Tuning a minibinder against translation initiation factor IF-1

The surface this binder covers is a patch of beta strands and neighboring loops on translation initiation factor IF-1 from Myxococcota. The strands offer isoleucine, leucine and alanine side chains, along with backbone groups available for hydrogen bonding. The loops add several acidic residues, a serine, and a stretch carrying proline, tyrosine and another leucine.

The target sequence, which may be one domain of the protein: MARRSPRGRKKKFERNFEQEDKRDDHIKLNGVVSQVYAGGQFEVTTESGAAVRAQLCGRMRKFRIRVILGDRVTVALSPYDLTHGMIVFRDK

The starting binder, 86 residues long: MSPIEKLERIKEKIAEYIGAKYKVKSQLQKSGKKNTYFFILFLKDKKGKNYIIVFRVDEETGEIELINALNADKELIDFIKELINQ

The two are predicted to dock like this:
Amino acid sequence: MARRSPRGRKKKFERNFEQEDKRDDHIKLNGVVSQVYAGGQFEVTTESGAAVRAQLCGRMRKFRIRVILGDRVTVALSPYDLTHGMIVFRDK
Amino acid sequence: MSPIEKLERIKEKIAEYIGAKYKVKSQLQKSGKKNTYFFILFLKDKKGKNYIIVFRVDEETGEIELINALNADKELIDFIKELINQ
């Protein structure tokens, strides 16, 4: 028994807050799933017509949200990488 | 003139430069940094090519920085940089 329990972990509310703050640095775009690829990858065509590659975020996988061709979704993108993102919401 | 007002004029000039008059949209989204915003420009040219152009705006200093320009060629990027520096 080499390690103590994680009782000294940072408060959970701080980690949750920091995760939400980090997502505030992402750009949110609305679009429609235009392609479905192997490995849980999607192409989302944004409202402007630009296509971005995305995968489901962890929360959608946790809640078992399915995304199929033609679904309206919201994609979170880093402003520094507009070609890859995370689907964070399915409309409907 | 605020940096956001300057960006709205830059949007008009970019739209004119690429001929995207009827498919121009912009969004303002707060960054995680204090007093900092992303100004996001969505354009479609006459050939159907789609652009997403992202600026970072520091309201405190008035600085405007081009962060990224999806699908923009070097000519367009250089044009945008010139507009920022005017």

The binder meets this patch with four strands and a loop. Each trial makes one or more swaps in the parent sequence, meaning the best design so far, and swaps always refer to binder residues. The structures and binding effects all come from computation rather than measurement, so they may be mistaken.

In the binder's second strand, F38 rests against target D25 and P79. Does F38H make the binder less effective? No, it is predicted to be more effective, and it becomes the parent sequence. The histidine stays against target D25 and trades P79 for I27, while the backbone of binder G32 loses its hydrogen bond to target D25. A smaller, more polar ring may be a better neighbor for an aspartate.

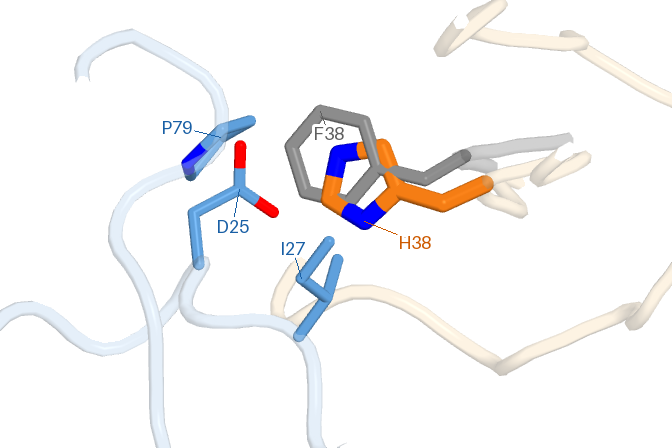
F38H, with the old side chain in gray, the new one in orange, and target D25, I27 and P79 in blue. In every panel, a dashed line is a polar contact in that particular model; the text follows the consensus of the predictions, so the two can differ.

Binder Q29 lies against target I27 and hydrogen-bonds to the backbone of target K28, while binder F42 covers target L29 and S48. Is Q29K+F42Y likely to strengthen binding? No, it is predicted to weaken it greatly. The tyrosine keeps the phenylalanine's contacts, but the lysine only grazes target D24, H26 and K28. Losing the glutamine's interactions is a plausible cause, though the swaps are not tested separately.

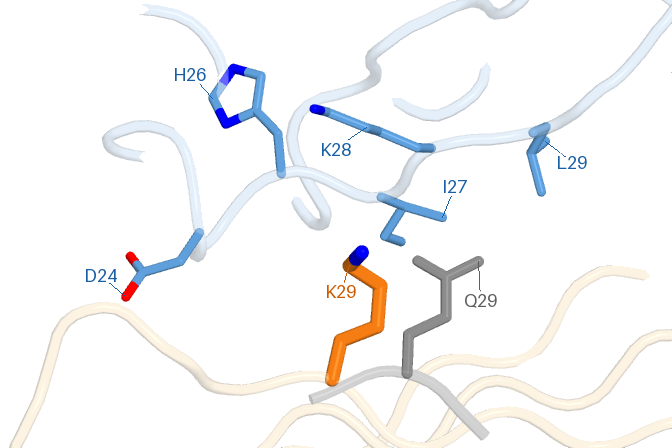
Q29K beside target D24, H26, I27, K28 and L29.

In the fourth strand, binder N68 hydrogen-bonds to the backbone of target P79 and Y80 and joins binder L70 against target L82. The binder's loop residue G32 skims target D24 and D25. How does G32Q+N68D+L70Q stack up against the parent sequence? Far behind on predicted binding. No reliable bound arrangement emerges, so the new contacts are unknown. Aspartate cannot donate hydrogen bonds as asparagine does, and glutamine is less oily than leucine, either of which might hurt.

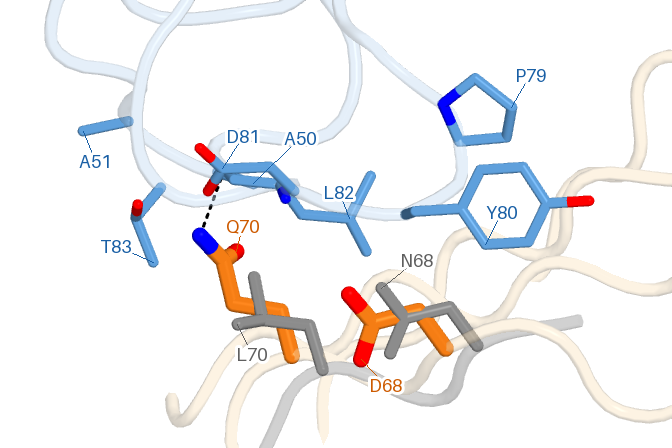
N68D and L70Q with target A50, A51 and the stretch from P79 to T83.

Binder I40, in the second strand, sits on target I27. Does I40V render the binder less effective? Yes, predicted binding is weaker. The valine still reaches target I27, as binder V54 now does, while binder H38 moves from target I27 to P79. Valine is one carbon smaller and may fill this hydrophobic space less snugly.

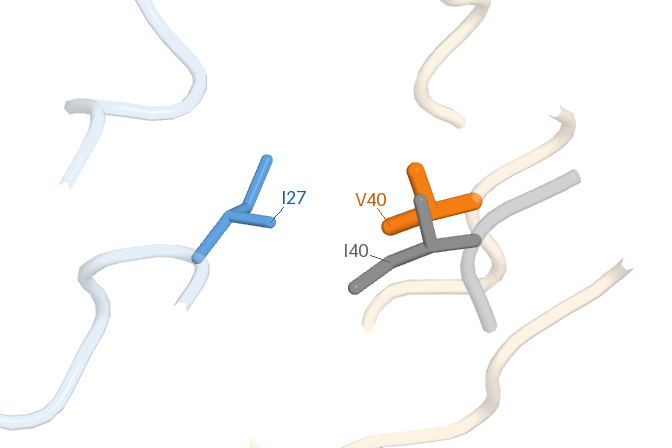
I40V next to target I27.

Binder Q27, in the first strand, only brushes target K28. Binder N68 bonds to the backbone of target P79 and Y80, and shares target L82 with binder L70. Is Q27R+N68H+L70Y likely to improve binding? No, the prediction is much worse. The arginine bonds to the backbone of target K28, and binder Q29 switches its bond to target H26. The histidine keeps target L82 but lacks the asparagine's bonds, and the tyrosine leaves target L82 for A50. The new contacts seem a poor exchange for the old.

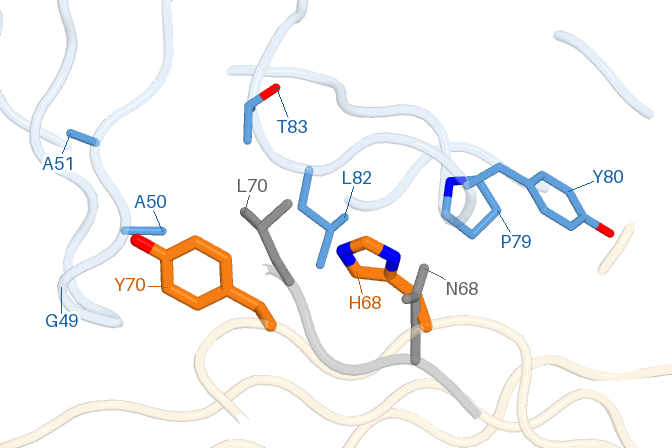
N68H and L70Y among target residues including A50, P79, Y80 and L82.

Binder Q29 holds target I27 and the K28 backbone, binder S31 lightly touches target D25, and binder F42 meets target L29 and S48. How does Q29M+S31K+F42H compare with the parent sequence? Its computed binding is far poorer, and it has no dependable placement on the target. Methionine lacks glutamine's amide and histidine is more polar than phenylalanine, so both hydrogen bonding and hydrophobic contact may suffer.

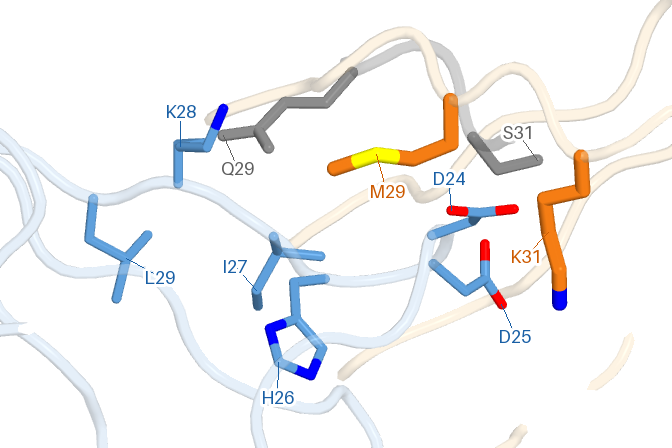
Q29M and S31K, with the variant laid onto the earlier design's pose, near target D24 through L29.

Binder S31 sits at the fringe of target D25, while binder I40 and L70 lean on target I27 and L82, respectively. Does S31A+I40G+L70T make the binder less effective? Yes, by a wide predicted margin. The bound structure is too uncertain to read. Glycine removes a hydrophobic side chain and tends to destabilize strands, which makes it a suspect, but the other swaps may contribute.

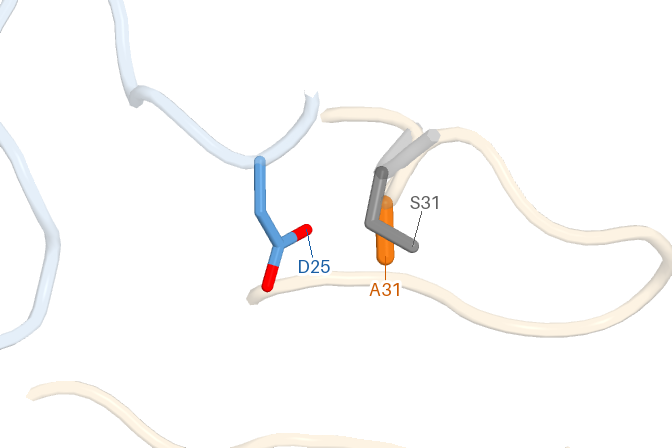
S31A near target D25, with the variant laid onto the earlier design's pose.

Binder Q27 makes glancing contact with target K28, and binder Q29 engages target I27 and the K28 backbone. Is Q27N+Q29L likely to strengthen binding? No, it is expected to weaken it sharply. The asparagine has no lasting contact, and the leucine keeps target I27 without the backbone bond. Binder H38 also slips from target D25 and I27 to P79, and binder I52 loses target A50. The missing bond may help keep the surfaces aligned.

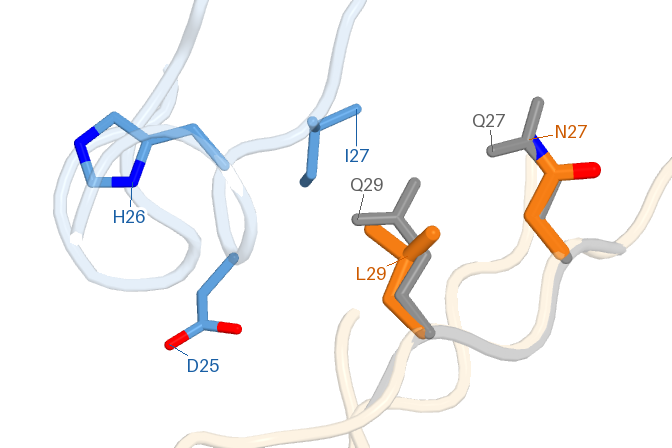
Q29L and Q27N by target D25, H26 and I27, with the old binder laid onto the new pose.

Binder N71 lies in a loop and has no regular partner on the target. How does N71G stack up against the parent sequence? Roughly level in predicted binding, and the swap is not kept. Glycine has no partner either, which probably explains the indifference. Elsewhere, binder V54 gains contact with target I27 as binder H38 loses it.

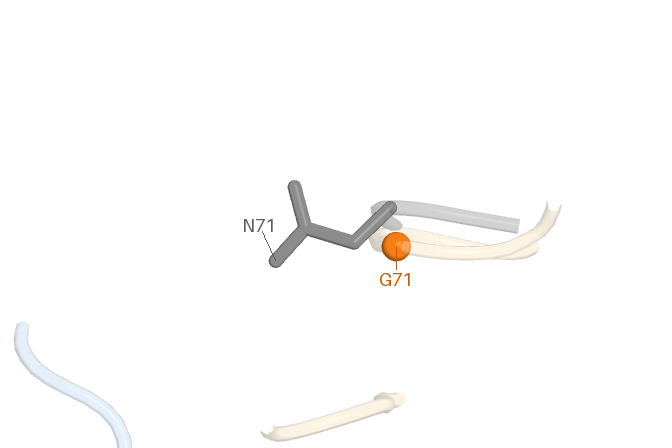
N71G, with no target residue close enough to be drawn.

Binder K25, in the first strand, makes no consistent target contact, whereas binder Q29 meets target I27 and the K28 backbone. Does K25P+Q29M render the binder less effective? Yes, modelled binding falls steeply. The proline stays clear of the target, and the methionine keeps only target I27. Binder H38 and I52 lose the same contacts as with Q27N+Q29L, hinting at a shared cause in the missing glutamine, though proline could also distort the strand.

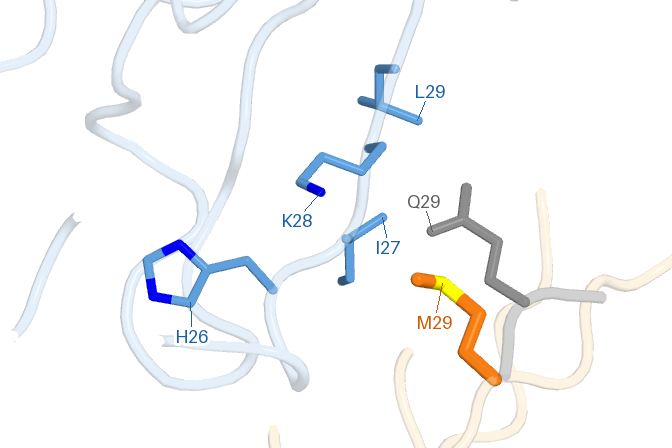
Q29M alongside target H26, I27, K28 and L29.

Binder F42 rests on target L29 and S48, and binder N68 touches target L82 while bonding to the P79 and Y80 backbone. Is F42D+N68Y likely to tighten binding? No, it is predicted to loosen it. The aspartate hydrogen-bonds to target T46 and S48, and binder K44 and N50 also gain bonds to that serine. The tyrosine lies across target P79, Y80 and L82. These gains apparently fail to repay the loss of the asparagine's bonds, the cover on target L29, and binder V54's contact with target L82.

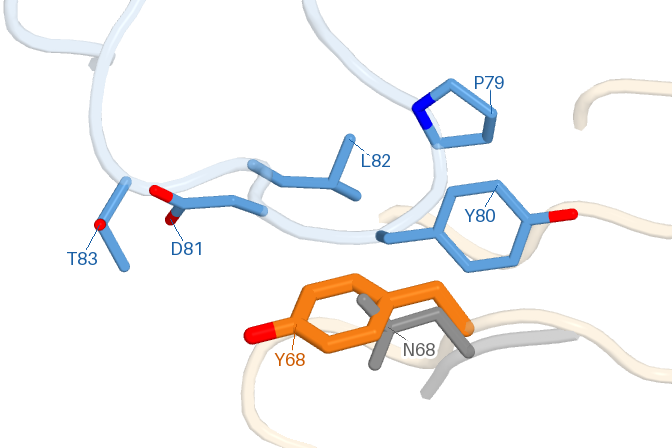
N68Y with target P79, Y80, D81, L82 and T83.

Binder Q29 contacts target I27 and the K28 backbone, and binder F42 contacts target L29 and S48. Where does Q29Y+F42L stand against the parent sequence? Far behind it in computed binding. Yet the tyrosine lies against target I27 and K28 and retains the backbone bond, the leucine keeps target L29 while losing S48, and binder K25 gains a salt bridge to target E47. The contacts do not explain so large a drop.

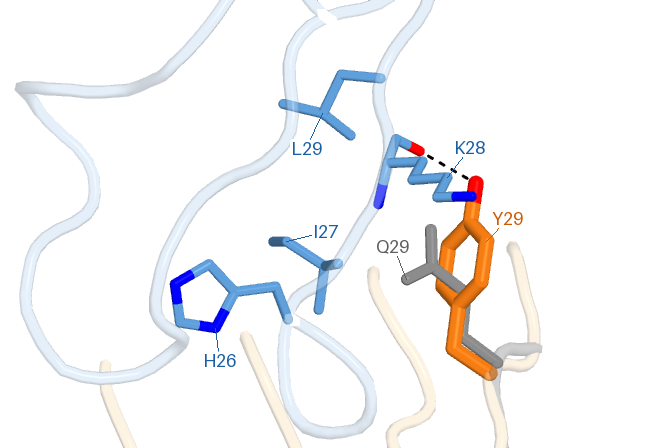
Q29Y near target H26 through L29, with the old binder laid onto the new pose.

Binder V54, in the third strand, touches target L82, and binder Q27 just reaches target K28. Does Q27Y+V54Y make the binder less effective? Yes, much less, according to the prediction. The binder shifts on the target, with its Y27 meeting target L29 and the S48 backbone, and its Y54 meeting target I27 and P79. Binder N50 and I52 lose target A50, and binder N68 loses its bond to target Y80. The rings may be too bulky for the original fit.

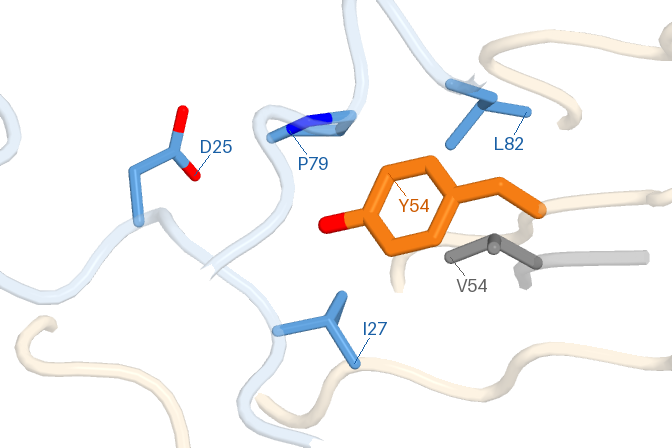
V54Y amid target D25, I27, P79 and L82.

Binder S26 has no stable target contact, binder G32 skims target D24 and D25, and binder N50, in the third strand, lies on target G49 and A50. Is S26A+G32S+N50P likely to strengthen binding? Yes, it is predicted to, and all three swaps join F38H in the parent sequence. The alanine remains off the target. The new serine touches target D24 and hydrogen-bonds to D25 through both backbone and side chain, while the proline fits against target S48, G49 and A50. Binder K25 gains a salt bridge to target E47, and binder F42 leaves target S48. A hydroxyl suits an acidic loop, and a compact ring may suit those small residues, but no single swap can take the credit.

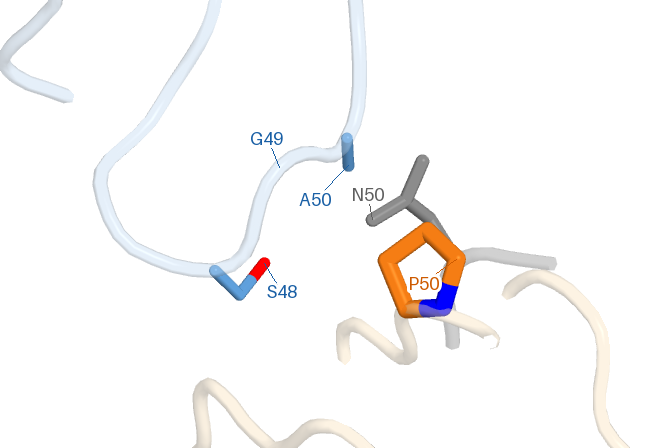
N50P beside target S48, G49 and A50.

Binder I67, in the fourth strand, leans on target P79 and Y80. How does I67L measure up to the parent sequence? About even in predicted binding, so isoleucine stays. Leucine keeps the same partners, suggesting that either hydrophobic shape will serve. Binder H38 gains target P79, and binder R56 loses its hydrogen bond to target Y80, with little apparent net effect.

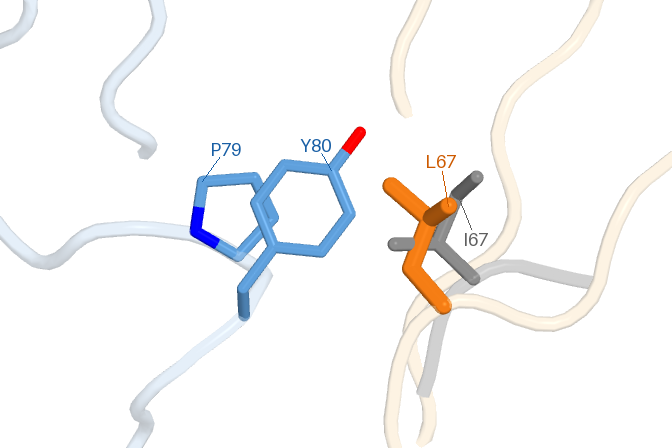
I67L next to target P79 and Y80.

Binder P50 covers target S48, G49 and A50, and binder I52 spans target A50 and L82. Does P50G+I52K render the binder less effective? Yes, the predicted loss is large. The glycine drops out of contact, while the lysine keeps target L82 and bonds to the backbone of target A51. Binder K25 also loses its salt bridge. A more flexible strand and a charge in hydrophobic surroundings could both be costly.

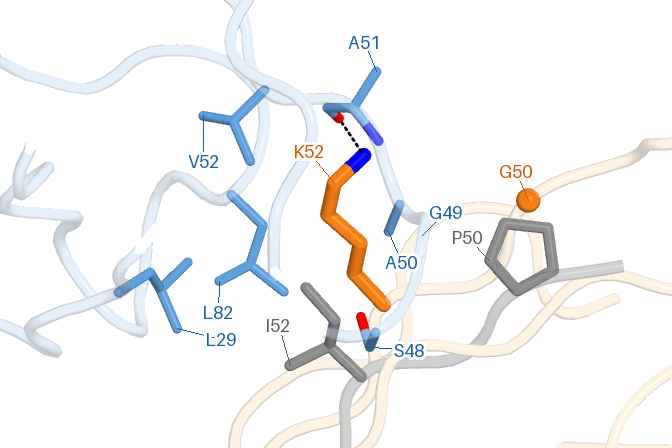
I52K and P50G with target L29, S48 through V52, and L82.

In the current parent sequence, binder S31 hydrogen-bonds to target D25, and binder K44 lies against target S48 and bonds to its backbone. Is S31T+K44T likely to strengthen binding? Yes, predicted binding improves, and both swaps are carried forward. Binder T31 only grazes target D25, and binder T44 keeps just the backbone bond, so the contacts do not account for the gain. Threonine's preference for strands might help at position 44, though neither swap is tested alone.

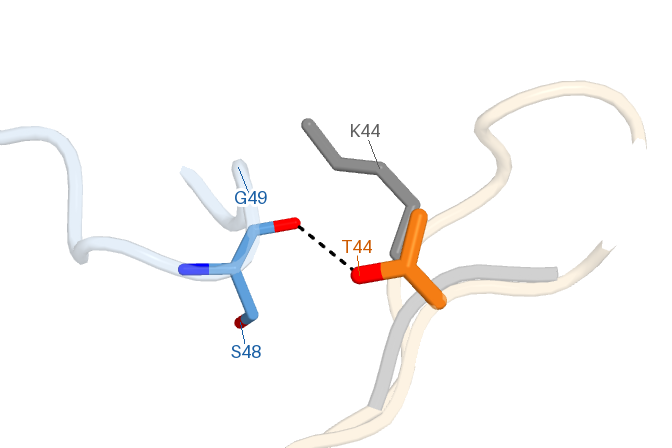
K44T beside target S48 and G49.

Binder Q29 now rests on both target I27 and K28, still bonding to the latter's backbone. How does Q29A stack up against the parent sequence? Far behind in predicted binding, so the glutamine stays. Alanine makes no sustained contact, probably because it is too short to reach. This lone swap suggests that removing the glutamine also contributed to the earlier losses involving position 29.

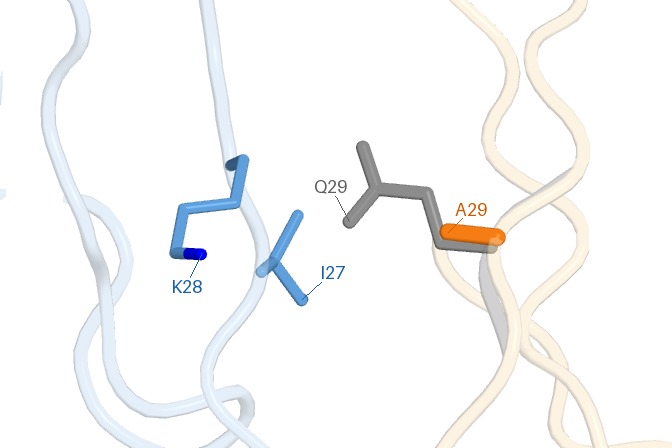
Q29A near target I27 and K28.

The best design overall carries S26A+S31T+G32S+F38H+K44T+N50P. It is predicted to bind far better than the starting binder, and its interface is modelled with confidence.

Its sequence: MSPIEKLERIKEKIAEYIGAKYKVKAQLQKTSKKNTYHFILFLTDKKGKPYIIVFRVDEETGEIELINALNADKELIDFIKELINQ

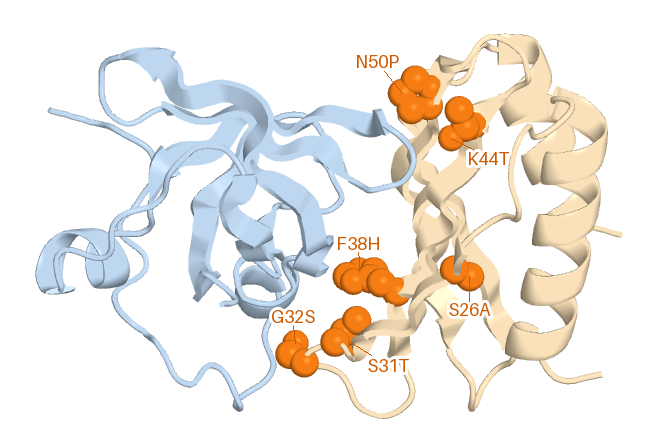
The whole final complex, with the target in pale blue, the binder in pale orange, and side chains that differ from the start as orange spheres.

The predictions favor a close hydrophobic fit bordered by hydrogen bonds. Binder I40 covers target I27, binder F42 covers target L29, and binder I52, V54 and L70 gather around target L82. Isoleucine or leucine at binder position 67 serves target P79 and Y80. Among the polar residues, binder Q29 has the strongest support: it both lies on the target strand and bonds to its backbone, and every variant without it fares far worse. Binder N68 bonds to the backbone of target P79 and Y80 and also looks worth keeping, although it is only changed alongside other positions.

Around the edges, the predictions favor histidine over phenylalanine at binder position 38, beside target D25. With less certainty about individual contributions, they also favor binder S32 facing that aspartate, binder T44 at the backbone of target S48, and binder P50 against target G49 and A50. Binder K25 and R56 add polar links to target E47 and Y80. The changes to avoid are replacing binder Q29, shrinking binder I40 and, on the evidence of combined swaps, putting charges or bulky rings into the hydrophobic center.